Side-chain edits to a nanobody against an actinomycete crystallin

The target is a crystallin from Actinomycetes, or possibly one domain of it: MTGRRAATTLWRPTGPTELALVRELDWRAWPPRLPEQPIFYPVLNEDYAVRIARDWNVKHDGAGYVTRFDVDTEFLSRYPVRQAGGRTILELWVPAEELDEFNAHIVGEIQVVHEFP

The starting binder is a nanobody (VHH): QLQLVESGGGLVQAGGSMRLSCAASGTIDDYVVGWHRQAPGKQRELVAKIFDDYPAYDDSVKGRFTISRDNTKNTVYLQMNSLKVEDTAVYYCAALLIFNGMSSSAKYYWGQGTQVTVSS

Modelled complex:
């Protein structure tokens, strides 16, 4: 896609259950949040996602995965970057009711880039 | 299952301070714990959360609110300073497995809420 609008890379640490749902959505979308889940959390730093997947998802879910996906940069400007600790601990807070629109601005496929048993 | 009980809400004048507490019925060591608020006619919004020792804040409260936890008491606190009328809302504590990746089966525990009213 030559001359395309800019895309920003995001990551999301995840477990086996959400990953299976992403697979059922043809690697093109994140599944809807439950009614009591107000926020979808992508992160802006791969090392942050790796730490969560390796240290937290393995412990709680039995396996951890880091996914990578691109989103239209102009669309993302609506979400302020949130610092959740140190300088590289950066995330976005995407309201659950906006997730369908967010999914529509994903460029390409959601890719698994790390797996932890 | 984990139960959460909020306390500390009430009426306060603008510019004042208030501290909310969220007491958990069990260990919260492995949970992300957050404070959400809902003003009348508005969607519930995340105000602050803490995972381990890493707090995060919405821009509207950054510098004024501080979230902290005391794992020996299984309690999370929200210290609210420099309160504004727009901070008026019901404040809910939630414990959440934010990074487990499960959209349809995530274990999300909510408290009943505590009212905060900021008068001018």
């Amino acid at each position: 896609m030559t001359g395309r609008r800019a895309a920003t890379t995001l990551w999301r640490p995840t477990g086996p259950t959400e990953l299976a749902l992403v697979r059922e959505l043809d690697w093109r979308a994140w599944p809807p949040r439950l009614p009591e889940q107000p926020i979808f959390y992508p992160v802006l730093n791969e090392d942050y996602a790796v730490r969560i997947a390796r240290d937290w998802n393995v412990k709680h879910d039995g396996a951890g995965y880091v996914t990578r996906f691109d989103v239209d940069t102009e669309f993302l400007s609506r979400y302020p970057v949130r610092q959740a600790g140190g300088r590289t601990i950066l995330e976005l807070w995407v309201p659950a009711e906006e997730l369908d629109e967010f999914n529509a601005h994903i460029v390409g496929e959601i890719q698994v880039v790390h797996e932890f048993p | 299952q984990l139960q959460l009980v909020e306390s500390g809400g009430g009426l306060v004048q603008a510019g004042g301070s208030m501290r909310l507490s969220c007491a958990a019925s069990g260990t919260i060591d492995d949970y992300v714990v957050g404070w959400h608020r809902q003003a009348p006619g508005k969607q519930r919004e995340l105000v602050a959360k803490i995972f381990d020792d890493y707090p995060a804040y919405d821009d509207s409260v950054k510098g004024r609110f501080t979230i902290s936890r005391d794992n020996t008491k299984n309690t999370v606190y929200l210290q609210m300073n420099s309160l504004k009328v727009e901070d008026t809302a019901v404040y809910y504590c939630a414990a959440l497995l934010i990074f487990n990746g499960m959209s349809s089966s995530a274990k999300y525990y909510w408290g009943q809420g505590t009212q905060v009213t900021v008068s001018s």

The site has an aromatic and aliphatic middle, formed by target I39, Y41, I52, W56 and W93, with charged residues around it. Binder L46, F51, L97 and F99 lie against that middle, while binder D30, K49 and D58 form salt bridges with target K59, E91 and R82, respectively. Numbering runs sequentially along each chain and follows no antibody scheme.

All structures and binding effects here are model predictions, and experiments might disagree with them. Each step edits the current lead, the best design so far, and is compared with it.

Step 1 is S103M, in CDR3, where the serine only grazes target L34. The variant is expected to be a weaker binder, and the starting design remains the current lead. The model cannot place the variant reliably. A long side chain may be hard to fit here, but there are no contacts to confirm that.

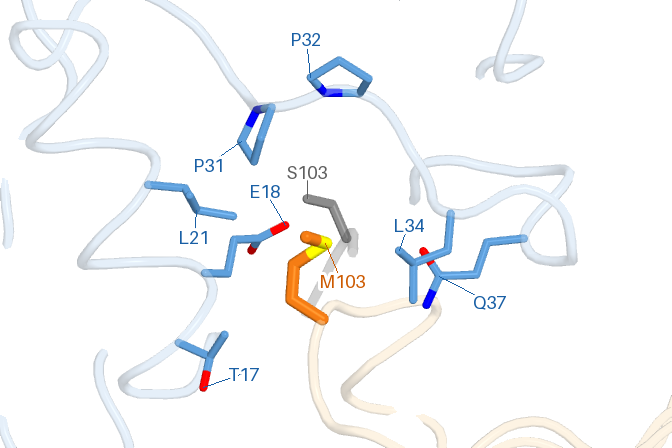
S103M, with the old side chain in gray, the new one in orange, and target residues including L21, P31 and L34 in blue. Only one of the repeated predictions is pictured each time, with dashes for its possible hydrogen bonds; some don't hold up in repeat predictions, and the text doesn't count them.

Step 2 is Y108K, replacing a CDR3 tyrosine that rests on target E36, Q37 and P38. Computed binding goes down, and the edit is dropped. No dependable pose emerges. Although lysine could in principle pair with target E36, a flexible charged chain is probably a poor substitute for a ring against this loop.

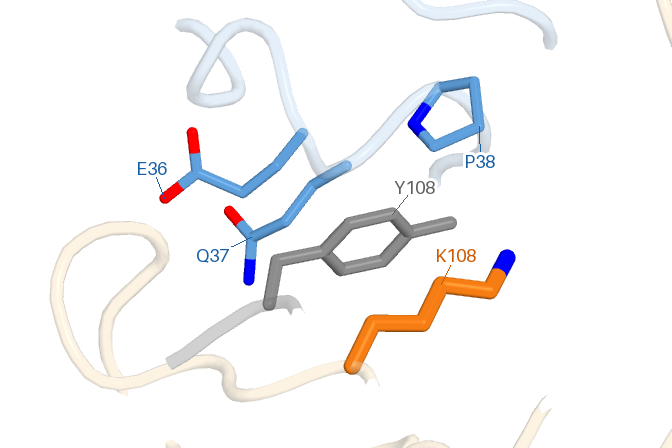
Y108K beside target E36, Q37 and P38.

Step 3 is Y54L+I98P. Binder Y54, in CDR2, brushes target R51, A84 and G85, while I98, in CDR3, has no lasting contact. The pair is predicted to bind more tightly, and both edits enter the current lead. L54 settles against target G85 and I89, P98 meets target W56, and binder F99 gains target V43. Leucine may fit the target loop more snugly, and proline may stiffen CDR3, but their contributions cannot be separated.

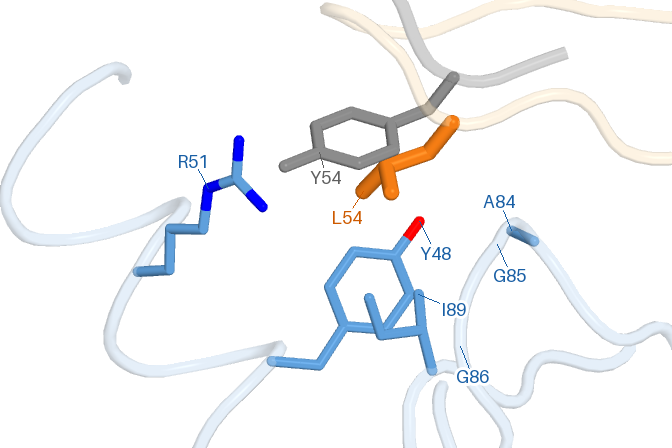
Y54L among target residues including R51, A84, G85 and I89.

Step 4, D58V, changes the CDR2 aspartate that forms a salt bridge with target R82. Predicted binding is reduced, so D58 stays. The valine touches target R82 and W93, but this nonpolar contact apparently does not repay the loss of the charge pair.

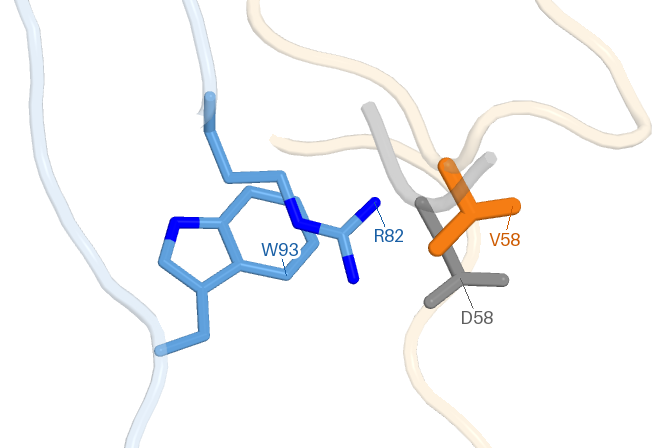
D58V with target R82 and W93.

Step 5 is P55F, at a CDR2 proline whose backbone hydrogen-bonds to the backbone of target G85. The variant is predicted to bind more weakly and is set aside. The hydrogen bond survives, binder L54 gains target Y48, and binder H36 loses target P38. These contacts give no clear explanation, though proline's restricted backbone may help hold the shape of CDR2.

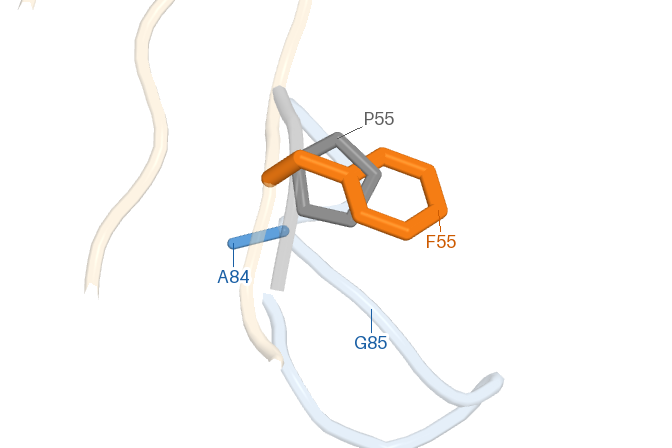
P55F next to target A84 and G85.

Step 6 is Y108P, returning to the tyrosine on target E36, Q37 and P38. Computed binding goes up, and P108 joins the current lead. Proline keeps target E36 and Q37 but gives up P38, and binder A56 loses target W93. Since contacts are lost, the benefit may come from a more constrained end to CDR3. That would also fit step 2, where flexible lysine fares worse than tyrosine.

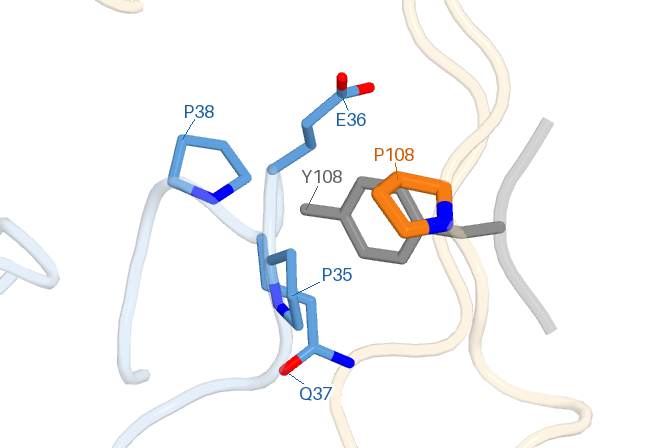
Y108P along the target loop from P35 to P38.

Step 7 is N100F, at a CDR3 asparagine lying against target W56. The result is expected to be a weaker binder, and N100 is retained. Phenylalanine touches the same tryptophan and finds no new partner. Its nonpolar bulk may be unwelcome near the polar target residues N57, H60 and D61.

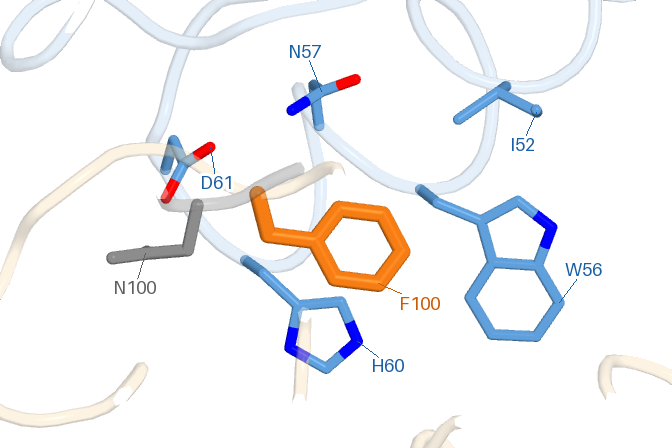
N100F with target I52, W56, N57, H60 and D61.

Step 8 is M102H. This CDR3 methionine nestles among target E18, L21, P31, R33 and L34. Predicted binding is essentially unchanged, and the current lead keeps methionine. Histidine holds those contacts, adds target T17, and hydrogen-bonds to target E18 and the backbone of P32. The new bonds may only offset the cost of taking a polar ring out of water.

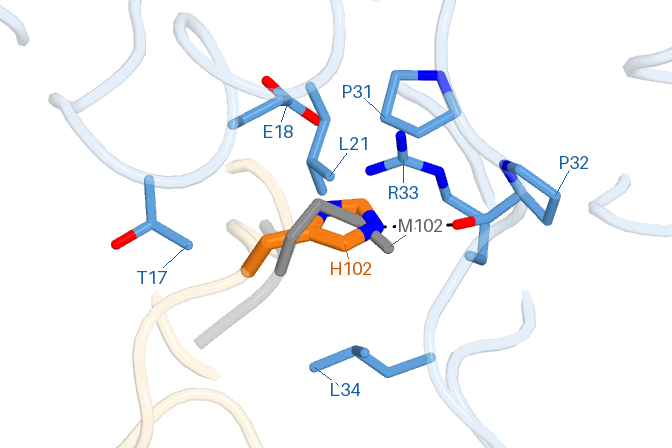
M102H among target T17, E18, L21 and P31 to L34.

Step 9 is D30W, in CDR1. The aspartate makes a salt bridge with target K59 and a backbone hydrogen bond to target W56. Computed binding goes down, and the edit is not kept. Tryptophan preserves the backbone bond and lies against target W56, K59 and H60, while binder N100 gains target D61 and binder M102 gains target T17. The lost charge pair seems to be worth more than all this added contact.

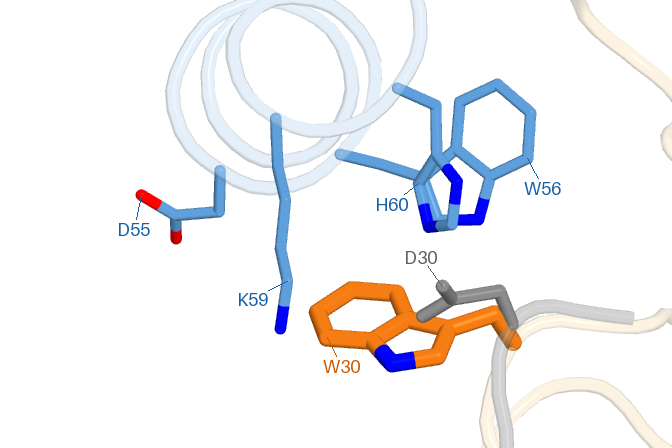
D30W facing target D55, W56, K59 and H60.

Step 10 is F51P+N100F. Binder F51, in CDR2, sits on target I52 and W56, and binder N100 also touches W56. Predicted binding is sharply reduced, and neither edit is carried forward. The model finds no trustworthy pose. N100F alone does less harm in step 7, which suggests that F51P adds to the damage. Proline there would remove an aromatic contact and might distort the backbone.

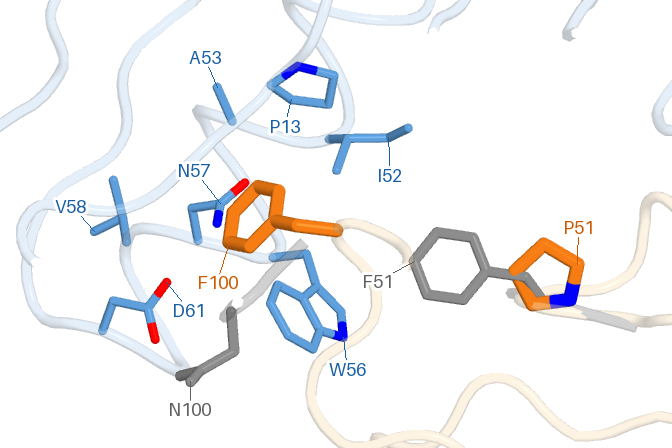
F51P+N100F laid onto the earlier design's pose, near target residues including I52, W56 and N57.

Step 11 is L54Y+M102Y. The leucine contacts target G85 and I89, and the methionine contacts target E18, L21, P31, R33 and L34. This variant is predicted to bind more weakly, so the current lead stands. Y54 keeps only target I89. Y102 gains target T17 and a hydrogen bond to the backbone of target P32, but loses R33. From this step alone, either edit could be responsible.

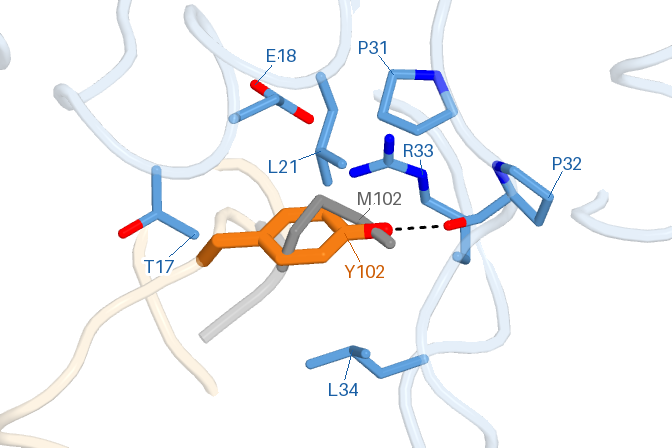
M102Y in the paired variant, with target T17, E18, L21 and P31 to L34.

Step 12 is M102Y by itself, starting from the same methionine contacts. Predicted binding is reduced, and M102 stays. Tyrosine keeps all of methionine's partners and adds target T17 and the bond to the target P32 backbone, so the contacts do not explain the decline. Since the smaller histidine is tolerated, tyrosine may be too bulky. This edit could account for step 11, leaving the separate effect of position 54 unsettled.

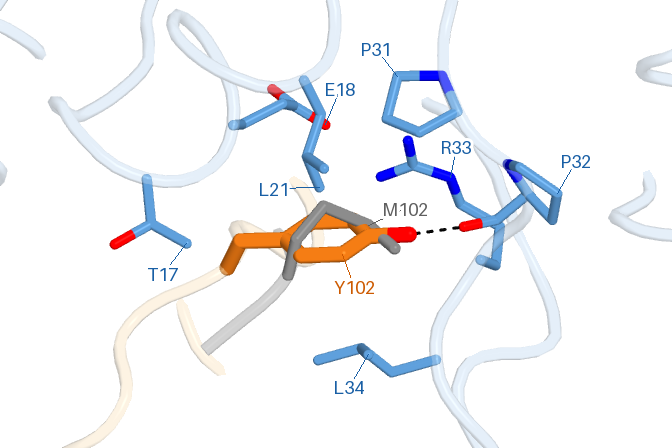
M102Y alone, with target T17, E18, L21 and P31 to L34.

Step 13 is F99G. This CDR3 phenylalanine presses against target P13, Y41, I52 and W56, and its backbone hydrogen-bonds to target N57. The variant is expected to be a stronger binder and becomes the current lead. Glycine keeps only the backbone bond. Binder F51 now reaches target Y48 and binder P98 reaches target I52, while binder L97 leaves target W56. Perhaps the ring crowds its neighbours, or glycine permits a more comfortable turn. A side chain can touch a great deal of the target without helping.

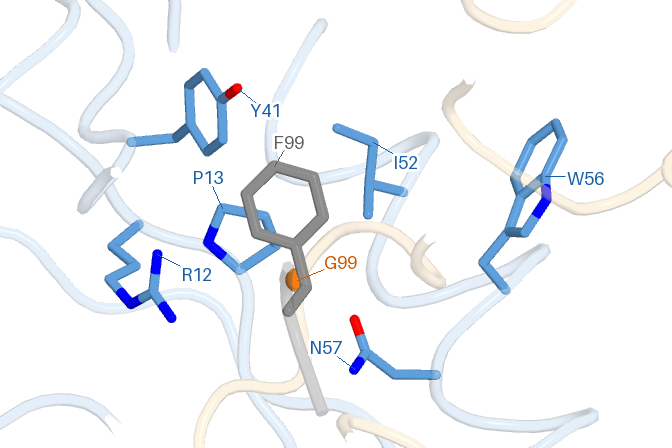
F99G with target R12, P13, Y41, I52, W56 and N57.

Step 14 is D30N+N100S. In the current lead, D30 bonds through its backbone to target W56, pairs with target K59, and both touches and hydrogen-bonds to target H60. Binder N100 only skims target R12, Q37, N57 and D61. Computed binding goes down steeply, and both edits are discarded. The variant has no reliable pose. The lost charge is a plausible cause, but this pair does not isolate it.

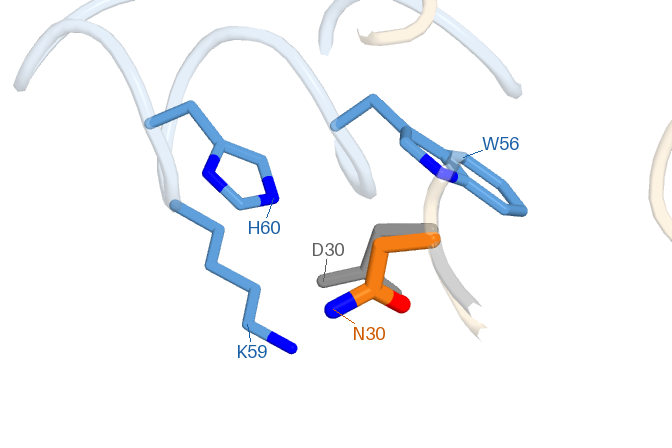
D30N laid onto the earlier design's pose, beside target W56, K59 and H60.

Step 15 is D30N alone, at the same aspartate engaging target W56, K59 and H60. It is predicted to bind far more weakly, so D30 remains. Asparagine merely rests on target W56, without the salt bridge or hydrogen bonds. Binder F51 also loses target Y48 and I52, and binder D52 loses its salt bridge with target R51, although binder A56 regains target W93. Asparagine is nearly the size of aspartate, so charge is the likely difference, and this edit could explain step 14. Tryptophan's broader contact may cushion the same loss in step 9, though that comparison uses an earlier lead.

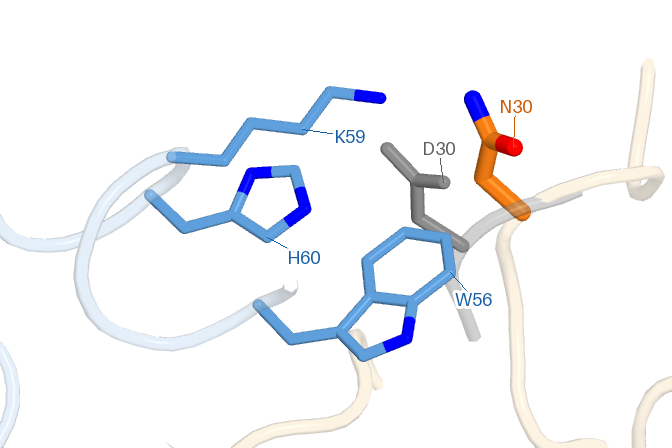
D30N alone, with target W56, K59 and H60.

Step 16 is P98S+P108Y. Binder P98 lies on target I52 and W56, and binder P108 on target E36 and Q37. The variant is expected to be a much weaker binder, and both prolines stay. S98 hardly reaches target W56, Y108 covers target E36 to P38, and the nanobody shifts. Binder G99 and G101 lose their backbone bonds to target N57 and Q37, and binder F51 loses target Y48. New contacts from binder L97, N100 and M102 to target W56, Y48 and P13, respectively, do not compensate. The prolines probably help position the CDR3 backbone, though the loss cannot be divided between them.

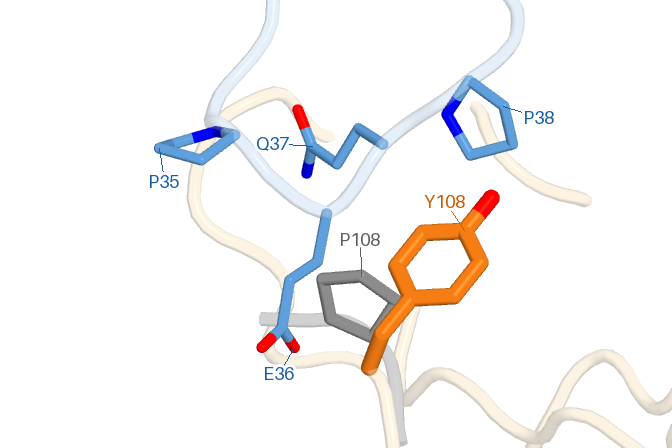
P108Y along target P35, E36, Q37 and P38.

Step 17 is L96H, at a CDR3 leucine with no persistent target contact. Predicted binding is improved, and the edit enters the current lead. Histidine lies against target Y41, while binder H36 loses target P38 and binder W110 stops packing against target E36. A ring meeting the tyrosine from a previously idle position plausibly outweighs those losses.

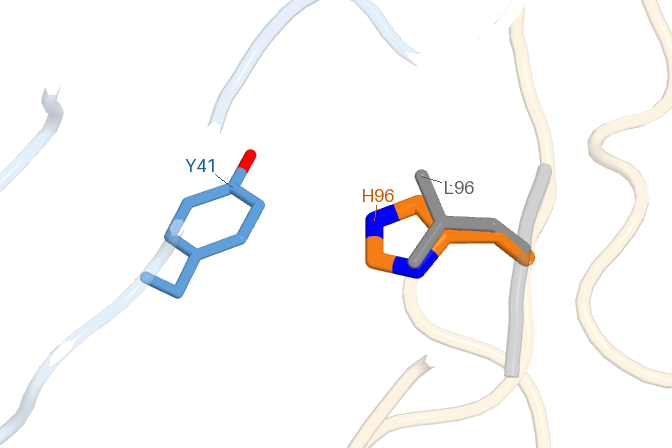
L96H beside target Y41.

The best design overall carries Y54L+L96H+I98P+F99G+Y108P. It is predicted to bind far more tightly than the start, and its interface is modelled with confidence. Its sequence is: QLQLVESGGGLVQAGGSMRLSCAASGTIDDYVVGWHRQAPGKQRELVAKIFDDLPAYDDSVKGRFTISRDNTKNTVYLQMNSLKVEDTAVYYCAAHLPGNGMSSSAKPYWGQGTQVTVSS

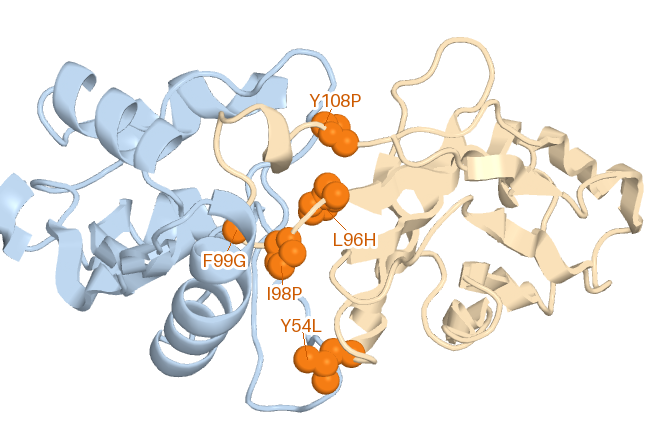
The whole final complex, with the target in pale blue, the binder in pale orange, and side chains that differ from the start as orange spheres.

Against this target, the predictions favor acidic side chains opposite the basic residues of the site. Binder D30, facing target K59 and H60, is the clearest case, followed by binder D58 facing target R82. The salt bridges from binder K49 and D52 to target E91 and R51 are also present, but untested by edits.

In the middle of the site, the favored binder presents rings: F51 and P98 against target I52 and W56, and H96 against target Y41. Binder L46 covers target I39, Y41 and W93, and binder L54 lies by target G85 and I89, though neither is assessed alone. At binder position 102, methionine and histidine suit the patch around target L21 and P31 about equally.

Backbone shape appears to matter too. The predictions favor proline at binder positions 55 and 108 and glycine at 99, with CDR3 placed to make backbone hydrogen bonds to target N57 and Q37. Proline at 98 fits this picture, though it is only ever changed alongside another edit. They disfavor neutralizing binder D30 or D58, putting lysine at 108, and adding bulk with phenylalanine at 55 or 100, tyrosine at 102 or methionine at 103, even where the larger side chain touches more of the target.